Reading a minibinder's interface with a Rap1a domain

The starting design is a mostly helical minibinder of 93 residues that lays its first helix and a short strand against a Rap1a immunity protein domain-containing protein from Comamonadaceae. Every structure and binding effect here, however plausible, is computed rather than measured.

Target: MRFAMKIICTAAIAACSVAHSADSAGKYYHGGGVGSVECPEFVNSISQAKTYGFGTPGYVNAMHGYTMFVSGFQSAYNMLTPNTCEIFPAVSSNQALSWVENYCRKNPLAKFATGVAALAMSLHSQRLQSCPR

Starting design: SRREEEERIFAFFYFVLSGDMSEDFLKRVFKNKRLIRAMIDFLANEEAMDELVAMIKNYGLRKSFRDFKSAYEYYSDDPELKRDFDRLMRRLE

Backbone model:
């Protein structure tokens, strides 16, 4: 499926910048937000956020940039990937962050954005392809 | 819904401005006419424009937006979105 390789580069732009950037046109536009945060930093941040209590306003506020990035990735994936209404049809923001936390603990050389792309790749075959009425 | 669409486009802007963008990704974004129209429609709403300006300021994304706008101008001739991006840049000054 050629589509899966394009999805990785299109939907996971931060991951392509880290892992496979030489495969494209070679130019990169460095962002200023959480997209380049490395996995150890994300793990530390979410661990600190949990001291407020999981799901509390303090936790939500501490994680806001990361949840916004996941939502933006989701929007981009859904808009740019053929036959895709929803890549995360049964995944809450908190579930996505927890999944990426586990990914990052296993992959300390990766970036947070790589983890988000990995989540999408793991769910691609189960995506909602057509939007309900 | 229109509100859900605006939330998706707002989040889309955060994603592209907060991450590292490859040239190939940006070319795909600028080739997608439905996405370009969605961005134009989003920026035509003054409340949405205000929220985007605030987000760019709050997260320190001015350079990222300047780079995104420059890439758009290099790969596209659509004057409608360019006019909106010029207006947004002035609001960030």
């Amino acid at each position: 499926m050629r589509f899966a390789m394009k999805i990785i580069c299109t939907a996971a732009i931060a991951a392509c910048s880290v892992a496979h950037s030489a495969d494209s046109a070679g130019k990169y536009y460095h962002g200023g937000g959480v997209g380049s945060v490395e996995c150890p930093e994300f793990v530390n941040s979410i661990s600190q956020a949990k001291t407020y209590g999981f799901g509390t306003p303090g936790y939500v506020n501490a994680m806001h940039g990361y949840t916004m990035f996941v939502s933006g990735f989701q929007s981009a994936y859904n808009m740019l990937t053929p036959n895709t209404c929803e890549i995360f049809p049964a995944v809450s923001s908190n579930q996505a962050l927890s999944w990426v936390e586990n990914y990052c603990r296993k992959n300390p050389l990766a970036k947070f954005a790589t983890g988000v792309a990995a989540l999408a790749m793991s769910l691609h075959s189960q995506r909602l392809q057509s939007c309900p009425r | 819904s229109r509100r859900e669409e605006e939330e998706r486009i707002f989040a889309f802007f955060y994603f592209v401005l907060s991450g590292d963008m490859s040239e190939d990704f940006l070319k795909r974004v600028f080739k997608n006419k439905r996405l370009i129209r969605a961005m134009i429609d989003f920026l035509a709403n003054e409340e949405a424009m205000d929220e985007l300006v605030a987000m760019i300021k709050n997260y320190g994304l001015r350079k990222s937006f300047r780079d995104f706008k420059s890439a758009y101008e290099y790969y596209s001739d659509d004057p409608e979105l360019k006019r909106d991006f010029d207006r947004l840049m002035r609001r960030l000054e």

From that helix, the binder's Phe10, Phe12, Tyr14 and Phe15 cover a helical stretch of the target between Gly65 and Met79. Binder residues 18 to 23 make backbone hydrogen bonds along the target's strand and loops from Lys27 to Gly35, and the binder's Asp20 forms a salt bridge with the target's Lys111. This is the first working design, and each candidate is compared with the working design of the moment.

If Y14S were the only difference, would binding remain the same? No, it is predicted to fall sharply. The binder's Tyr14 lies across the target's Gly65, Met68 and Phe69 and hydrogen-bonds to the Gly65 backbone, whereas serine reaches only Met68. The binder shifts, losing helix contacts with the target's Ser75 and Met79 too, which suggests that the large ring helps seat the whole helix.

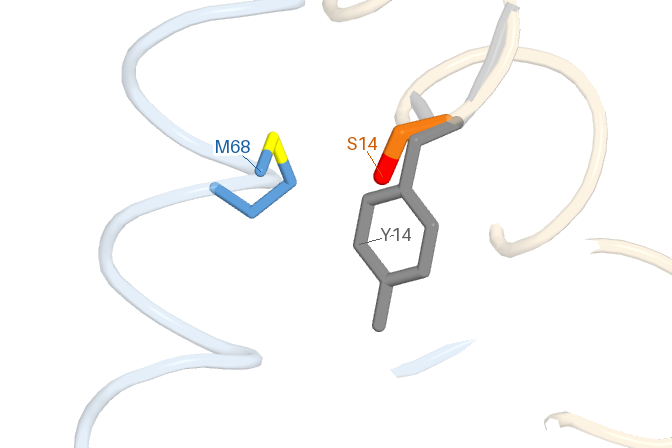
Y14S beside the target's Met68, with the old side chain overlaid in gray, the new one in orange and target residues in blue. Here and below, any dashes link polar atoms that lie close in one sampled model; the text follows the consensus of the predictions, so the two can differ.

Is the E6N/L61Y candidate a stronger binder? Yes, it is predicted to be stronger, and it becomes the working design. Position 6 has no steady target contact either way, and Tyr61 only grazes the target's Gly31 and Gly33 where leucine rested on Gly32. The binder's Asn32 and Arg34 gain contacts with the target's Met79, while hydrogen bonds to the target's His64 and Gly32 disappear. That trade may be favorable, but neither mutation can be credited alone.

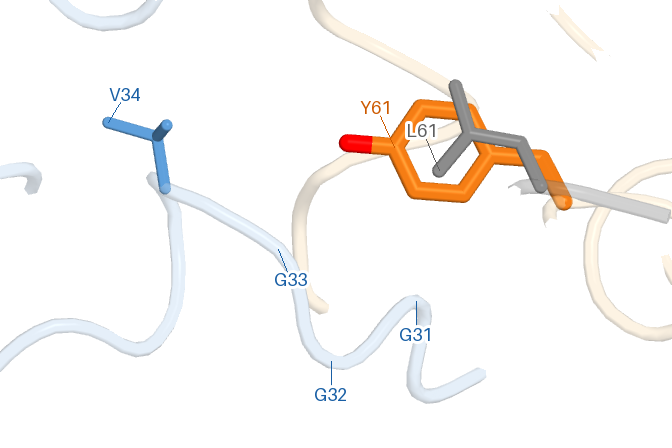
L61Y beside the target's Gly31 to Val34.

Does L88V render the binder less effective? Yes, much less effective in the prediction. Neither side chain at this position in the last helix steadily touches the target, and the loss of the binder's Arg34 contact with the target's Met79 hardly explains so large a drop. Valine is smaller and less suited to helices, so it may unsettle the binder's own fold.

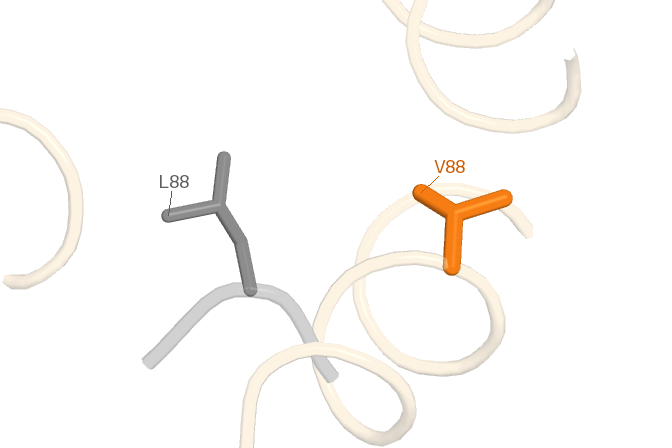
L88V, with no target residue near enough to draw.

If S22P were made, would binding suffer? Yes, it is expected to suffer badly. Ser22, in the binder's strand, rests against the target's Tyr28, and proline loses that contact. The binder moves, also giving up contacts with the target's Tyr29 and Met79. Proline's rigid ring and missing backbone NH probably fit this strand poorly.

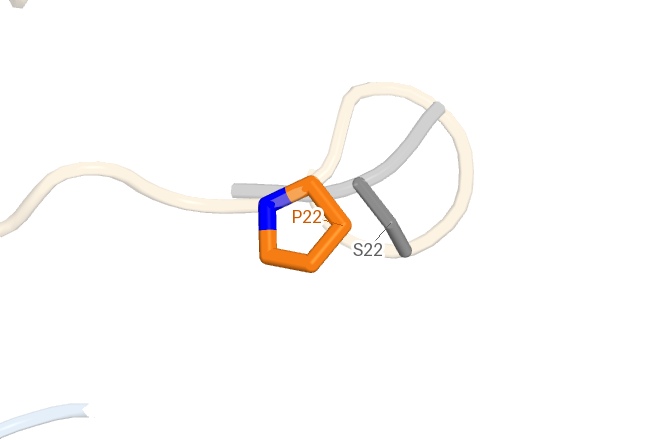
S22P, with no target residue within drawing range.

Is the D20E/S22A/F25Y/L26Y candidate a tighter or a looser binder than the working design? Far looser, as modelled. Glu20 keeps the charge of Asp20 but loses its hydrogen bonds to the target's His30 and Ser36 and its salt bridge to Lys111. Ala22 leaves the target's Tyr28, Tyr26 leaves its Tyr29, and Tyr25 retains only its Leu80. The binder shifts and backbone bonds to the target's Tyr29, Gly31 and Gly33 break, so disrupted strand pairing is a likely cause, though no single mutation is isolated.

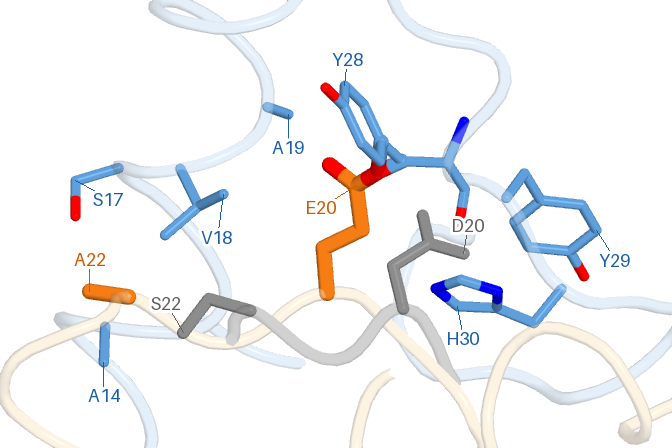
D20E and S22A with target residues including Tyr28, Tyr29 and His30.

Does F12N/D20R/N32H/A71T affect how the binder binds? It seems to: predicted binding weakens greatly, and the candidate finds no reliable position on the target. Asn12 replaces a ring that covered the target's Ala76, and Arg20 puts a positive charge where aspartate paired with the target's Lys111. Either could be costly, as could altering Asn32, which bonded to the target's Met79 backbone. Ala71 only brushed the target's Tyr29.

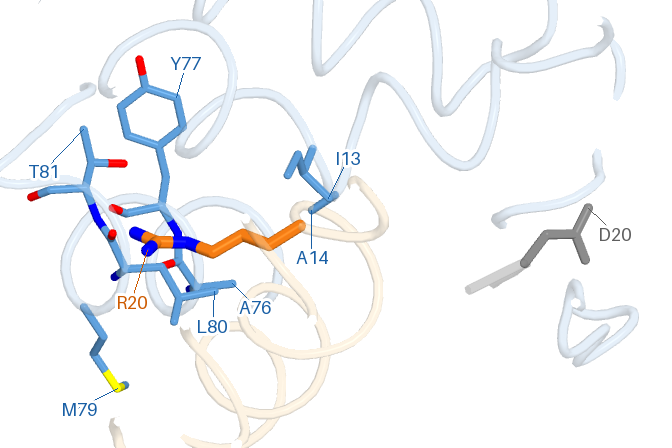
D20R superimposed on the earlier complex, with target residues including Ala76, Met79 and Leu80.

With M21W/E23Q/R34W/D67Y as the only differences, would binding stay the same? No, it is computed to drop steeply, leaving the arrangement of the complex uncertain. The binder's Met21 and Glu23 made backbone bonds to the target's Tyr29 and Lys27, while its Arg34 and Asp67 leaned on the target's Met79 and Tyr29. Backbone bonds can survive a new side chain, but three added aromatics may crowd these sites.

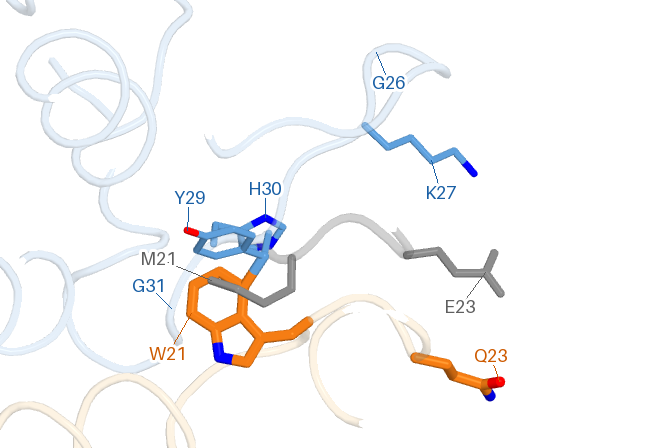
M21W and E23Q near the target's Lys27, Tyr29 and His30.

Does D24V make a stronger binder? Yes, the prediction is stronger, and the mutation joins the working design. Asp24, in the binder's second helix, just brushes the target's Ile13, and valine has no steady contact at all. The contacts leave the gain unexplained, although shedding a charge near a nonpolar surface might help.

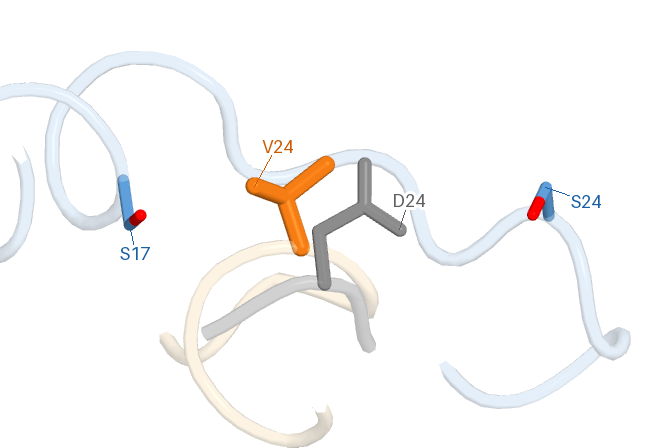
D24V near the target's Ser17 and Ser24.

Does L17H/F25S/R34K/D67A leave the binder less effective? Yes, far less so by prediction, with no dependable placement on the target. Ser25 removes a ring that lay on the target's Ala14 and Ser17, and Ala67 shortens a side chain that met the target's Tyr29. Leu17 and Arg34 touched the target only lightly. Lost packing is a plausible cause, but the blame cannot be divided.

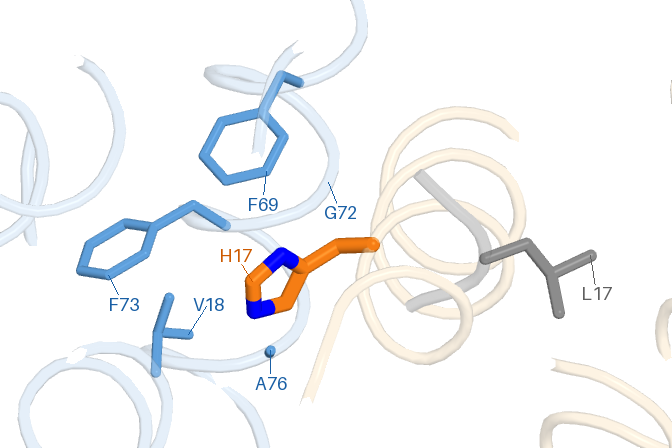
L17H superimposed on the earlier complex, near the target's Phe69, Phe73 and Ala76.

Would binding suffer under Y14R/F15L/R28N/A71M? Yes, it is expected to suffer heavily, and no clear binding arrangement emerges. Along with changes at Arg28 and Ala71, which lie by the target's Leu80 and Tyr29, the binder loses two central rings, including Phe15 from the target's Phe69, Gly72, Phe73 and Ala76. Glycine and alanine leave room on a helix for a broad aromatic face, which leucine and arginine probably fill less well.

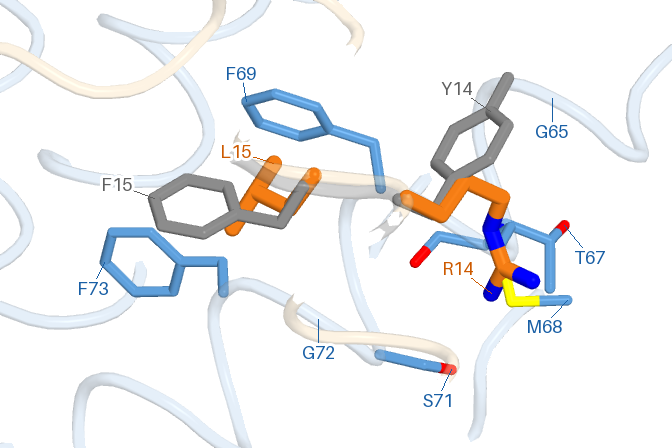
F15L and Y14R superimposed on the earlier complex, beside the target's Met68, Phe69 and Gly72.

Does F15V/G19A give a tighter or a looser binder? The computed answer is much looser, with no trustworthy fit to the target. Valine is likely too short for the patch that Phe15 covers. The binder's Gly19 bonds backbone to backbone with the target's Gly31, and even an alanine methyl could crowd that close approach. Either mutation might be responsible.

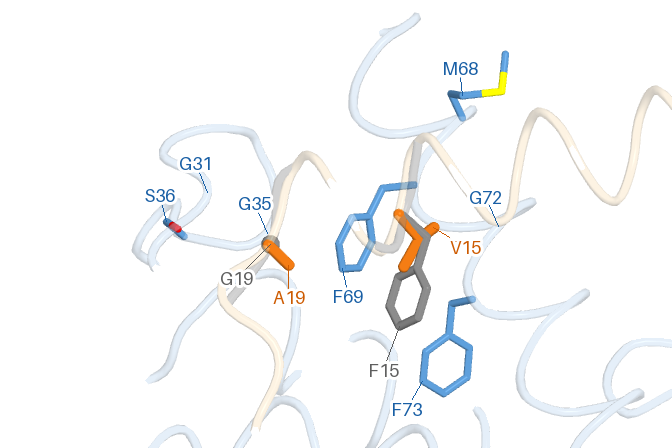
F15V and G19A superimposed on the earlier complex, near the target's Gly31, Phe69 and Phe73.

Does L35D/D67W make any difference to binding? It appears to: predicted binding is far weaker, and the binder's position becomes uncertain. Leu35, in the binder's third helix, sits against the target's Met79 and Leu80, greasy neighbors that offer aspartate nothing in exchange for its water. Trp67 may also be too bulky beside the target's Tyr29.

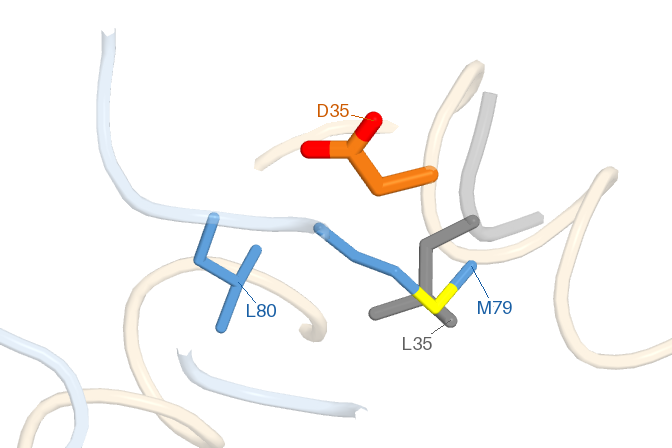
L35D superimposed on the earlier complex, beside the target's Met79 and Leu80.

If only N32S/R34K/Y59E/Y72A changed, would binding remain the same? No, it is predicted to increase, and all four mutations enter the working design. Ser32 gives up the asparagine's hydrogen bond to the target's Met79 and only skims Leu80. Lys34, Glu59 and Ala72 have no steady target contacts, and the binder's Tyr14 slips off the target's Phe69. These losses do not explain the gain, but they suggest the bond to Met79 is dispensable.

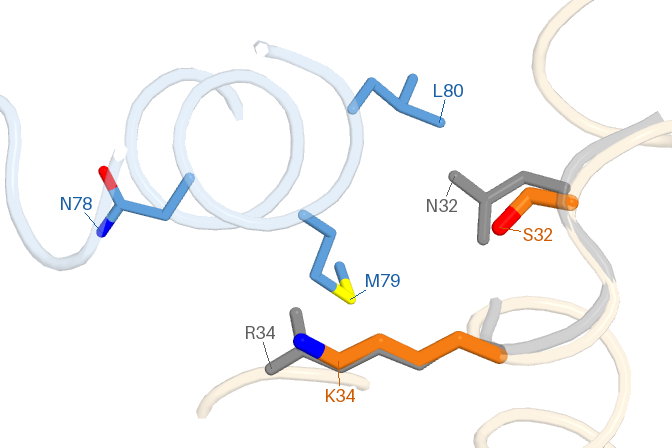
N32S and R34K near the target's Asn78, Met79 and Leu80.

Is the Y14D/R28L candidate a stronger binder? No, it is modelled as much weaker and has no well-defined place on the target. The binder's Tyr14 covered the target's Gly65 and Met68, and its Arg28 lay against the target's Ile13. Short, charged aspartate probably fails to replace the ring, as serine did, though Leu28 may contribute.

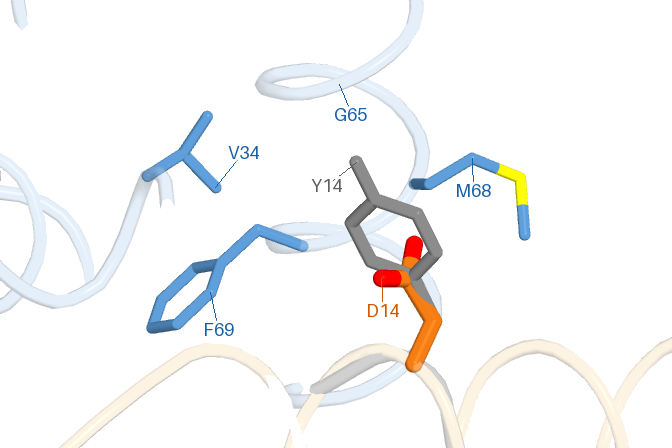
Y14D superimposed on the earlier complex, near the target's Gly65, Met68 and Phe69.

Does A11R/Y14H/S22D/Y61L render the binder less effective? Yes, the prediction is far worse, with no credible docking position. Ala11 fits closely against the target's Ser71, probably leaving little room for arginine, and His14 offers the target's Met68 a smaller, more polar ring. Ser22 and Tyr61 made only glancing contacts, so the first helix is the likelier source of trouble.

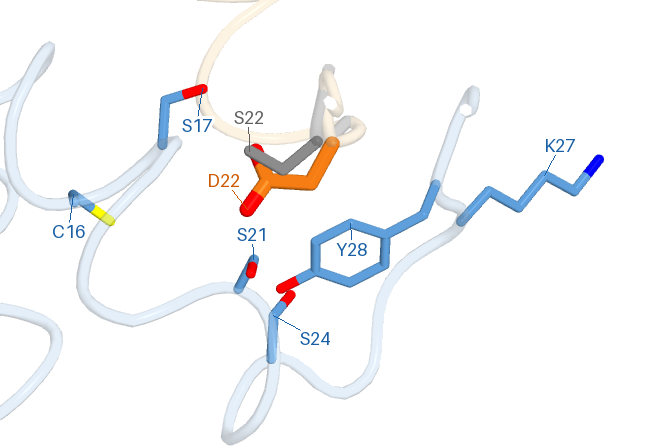
S22D superimposed on the earlier complex, near the target's Lys27 and Tyr28.

If V29T were made, would binding suffer? No, it is expected to hold about steady, and the working design keeps valine. The two side chains have similar shapes and both merely skim the target's Leu80, so a hydroxyl here seems to matter little.

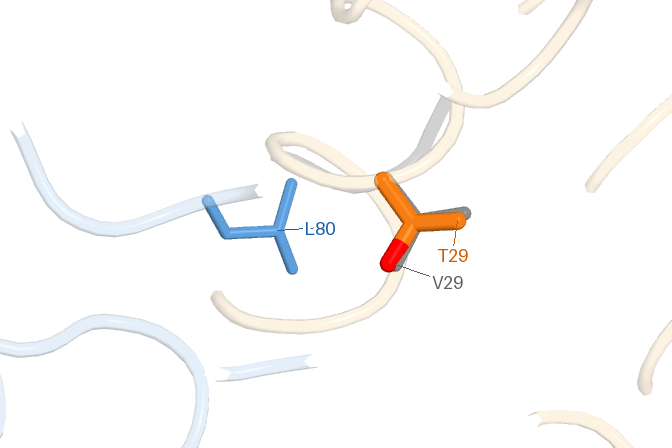
V29T beside the target's Leu80.

The best design overall carries E6N/D24V/N32S/R34K/Y59E/L61Y/Y72A. Its interface is modelled with confidence, and its predicted binding is far better than that of the start.

Final design: SRREENERIFAFFYFVLSGDMSEVFLKRVFKSKKLIRAMIDFLANEEAMDELVAMIKNEGYRKSFRDFKSAAEYYSDDPELKRDFDRLMRRLE

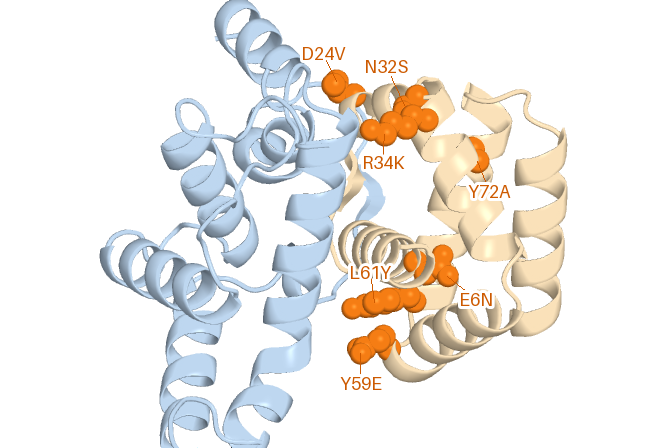
The final complex, with the target pale blue, the binder pale orange and side chains that differ from the start as orange spheres.

The predictions favor a binder that covers the target's helix with aromatic rings: Tyr14 on Gly65 and Met68, and Phe15 on Phe69, Gly72, Phe73 and Ala76, flanked by Phe10, Phe12 and a small Ala11. They favor backbone bonds from the binder's Ser18, Gly19 and Met21 to the target's Tyr29 to Gly35, with a short, acidic Asp20 reaching the target's His30, Ser36 and Lys111. Nonpolar Phe25 and Leu35 suit the target's Leu80, and the binder's Leu26 and Asp67 rest against its Tyr29. Among these positions only Tyr14 is tested alone, so the rest are inferred from contacts and combined mutations.

The predictions argue against shrinking or charging those nonpolar anchors, crowding the strand or putting proline in it. The gains come from mutations at the edge of the interface or away from it, yet L88V warns that a residue need not touch the target to matter.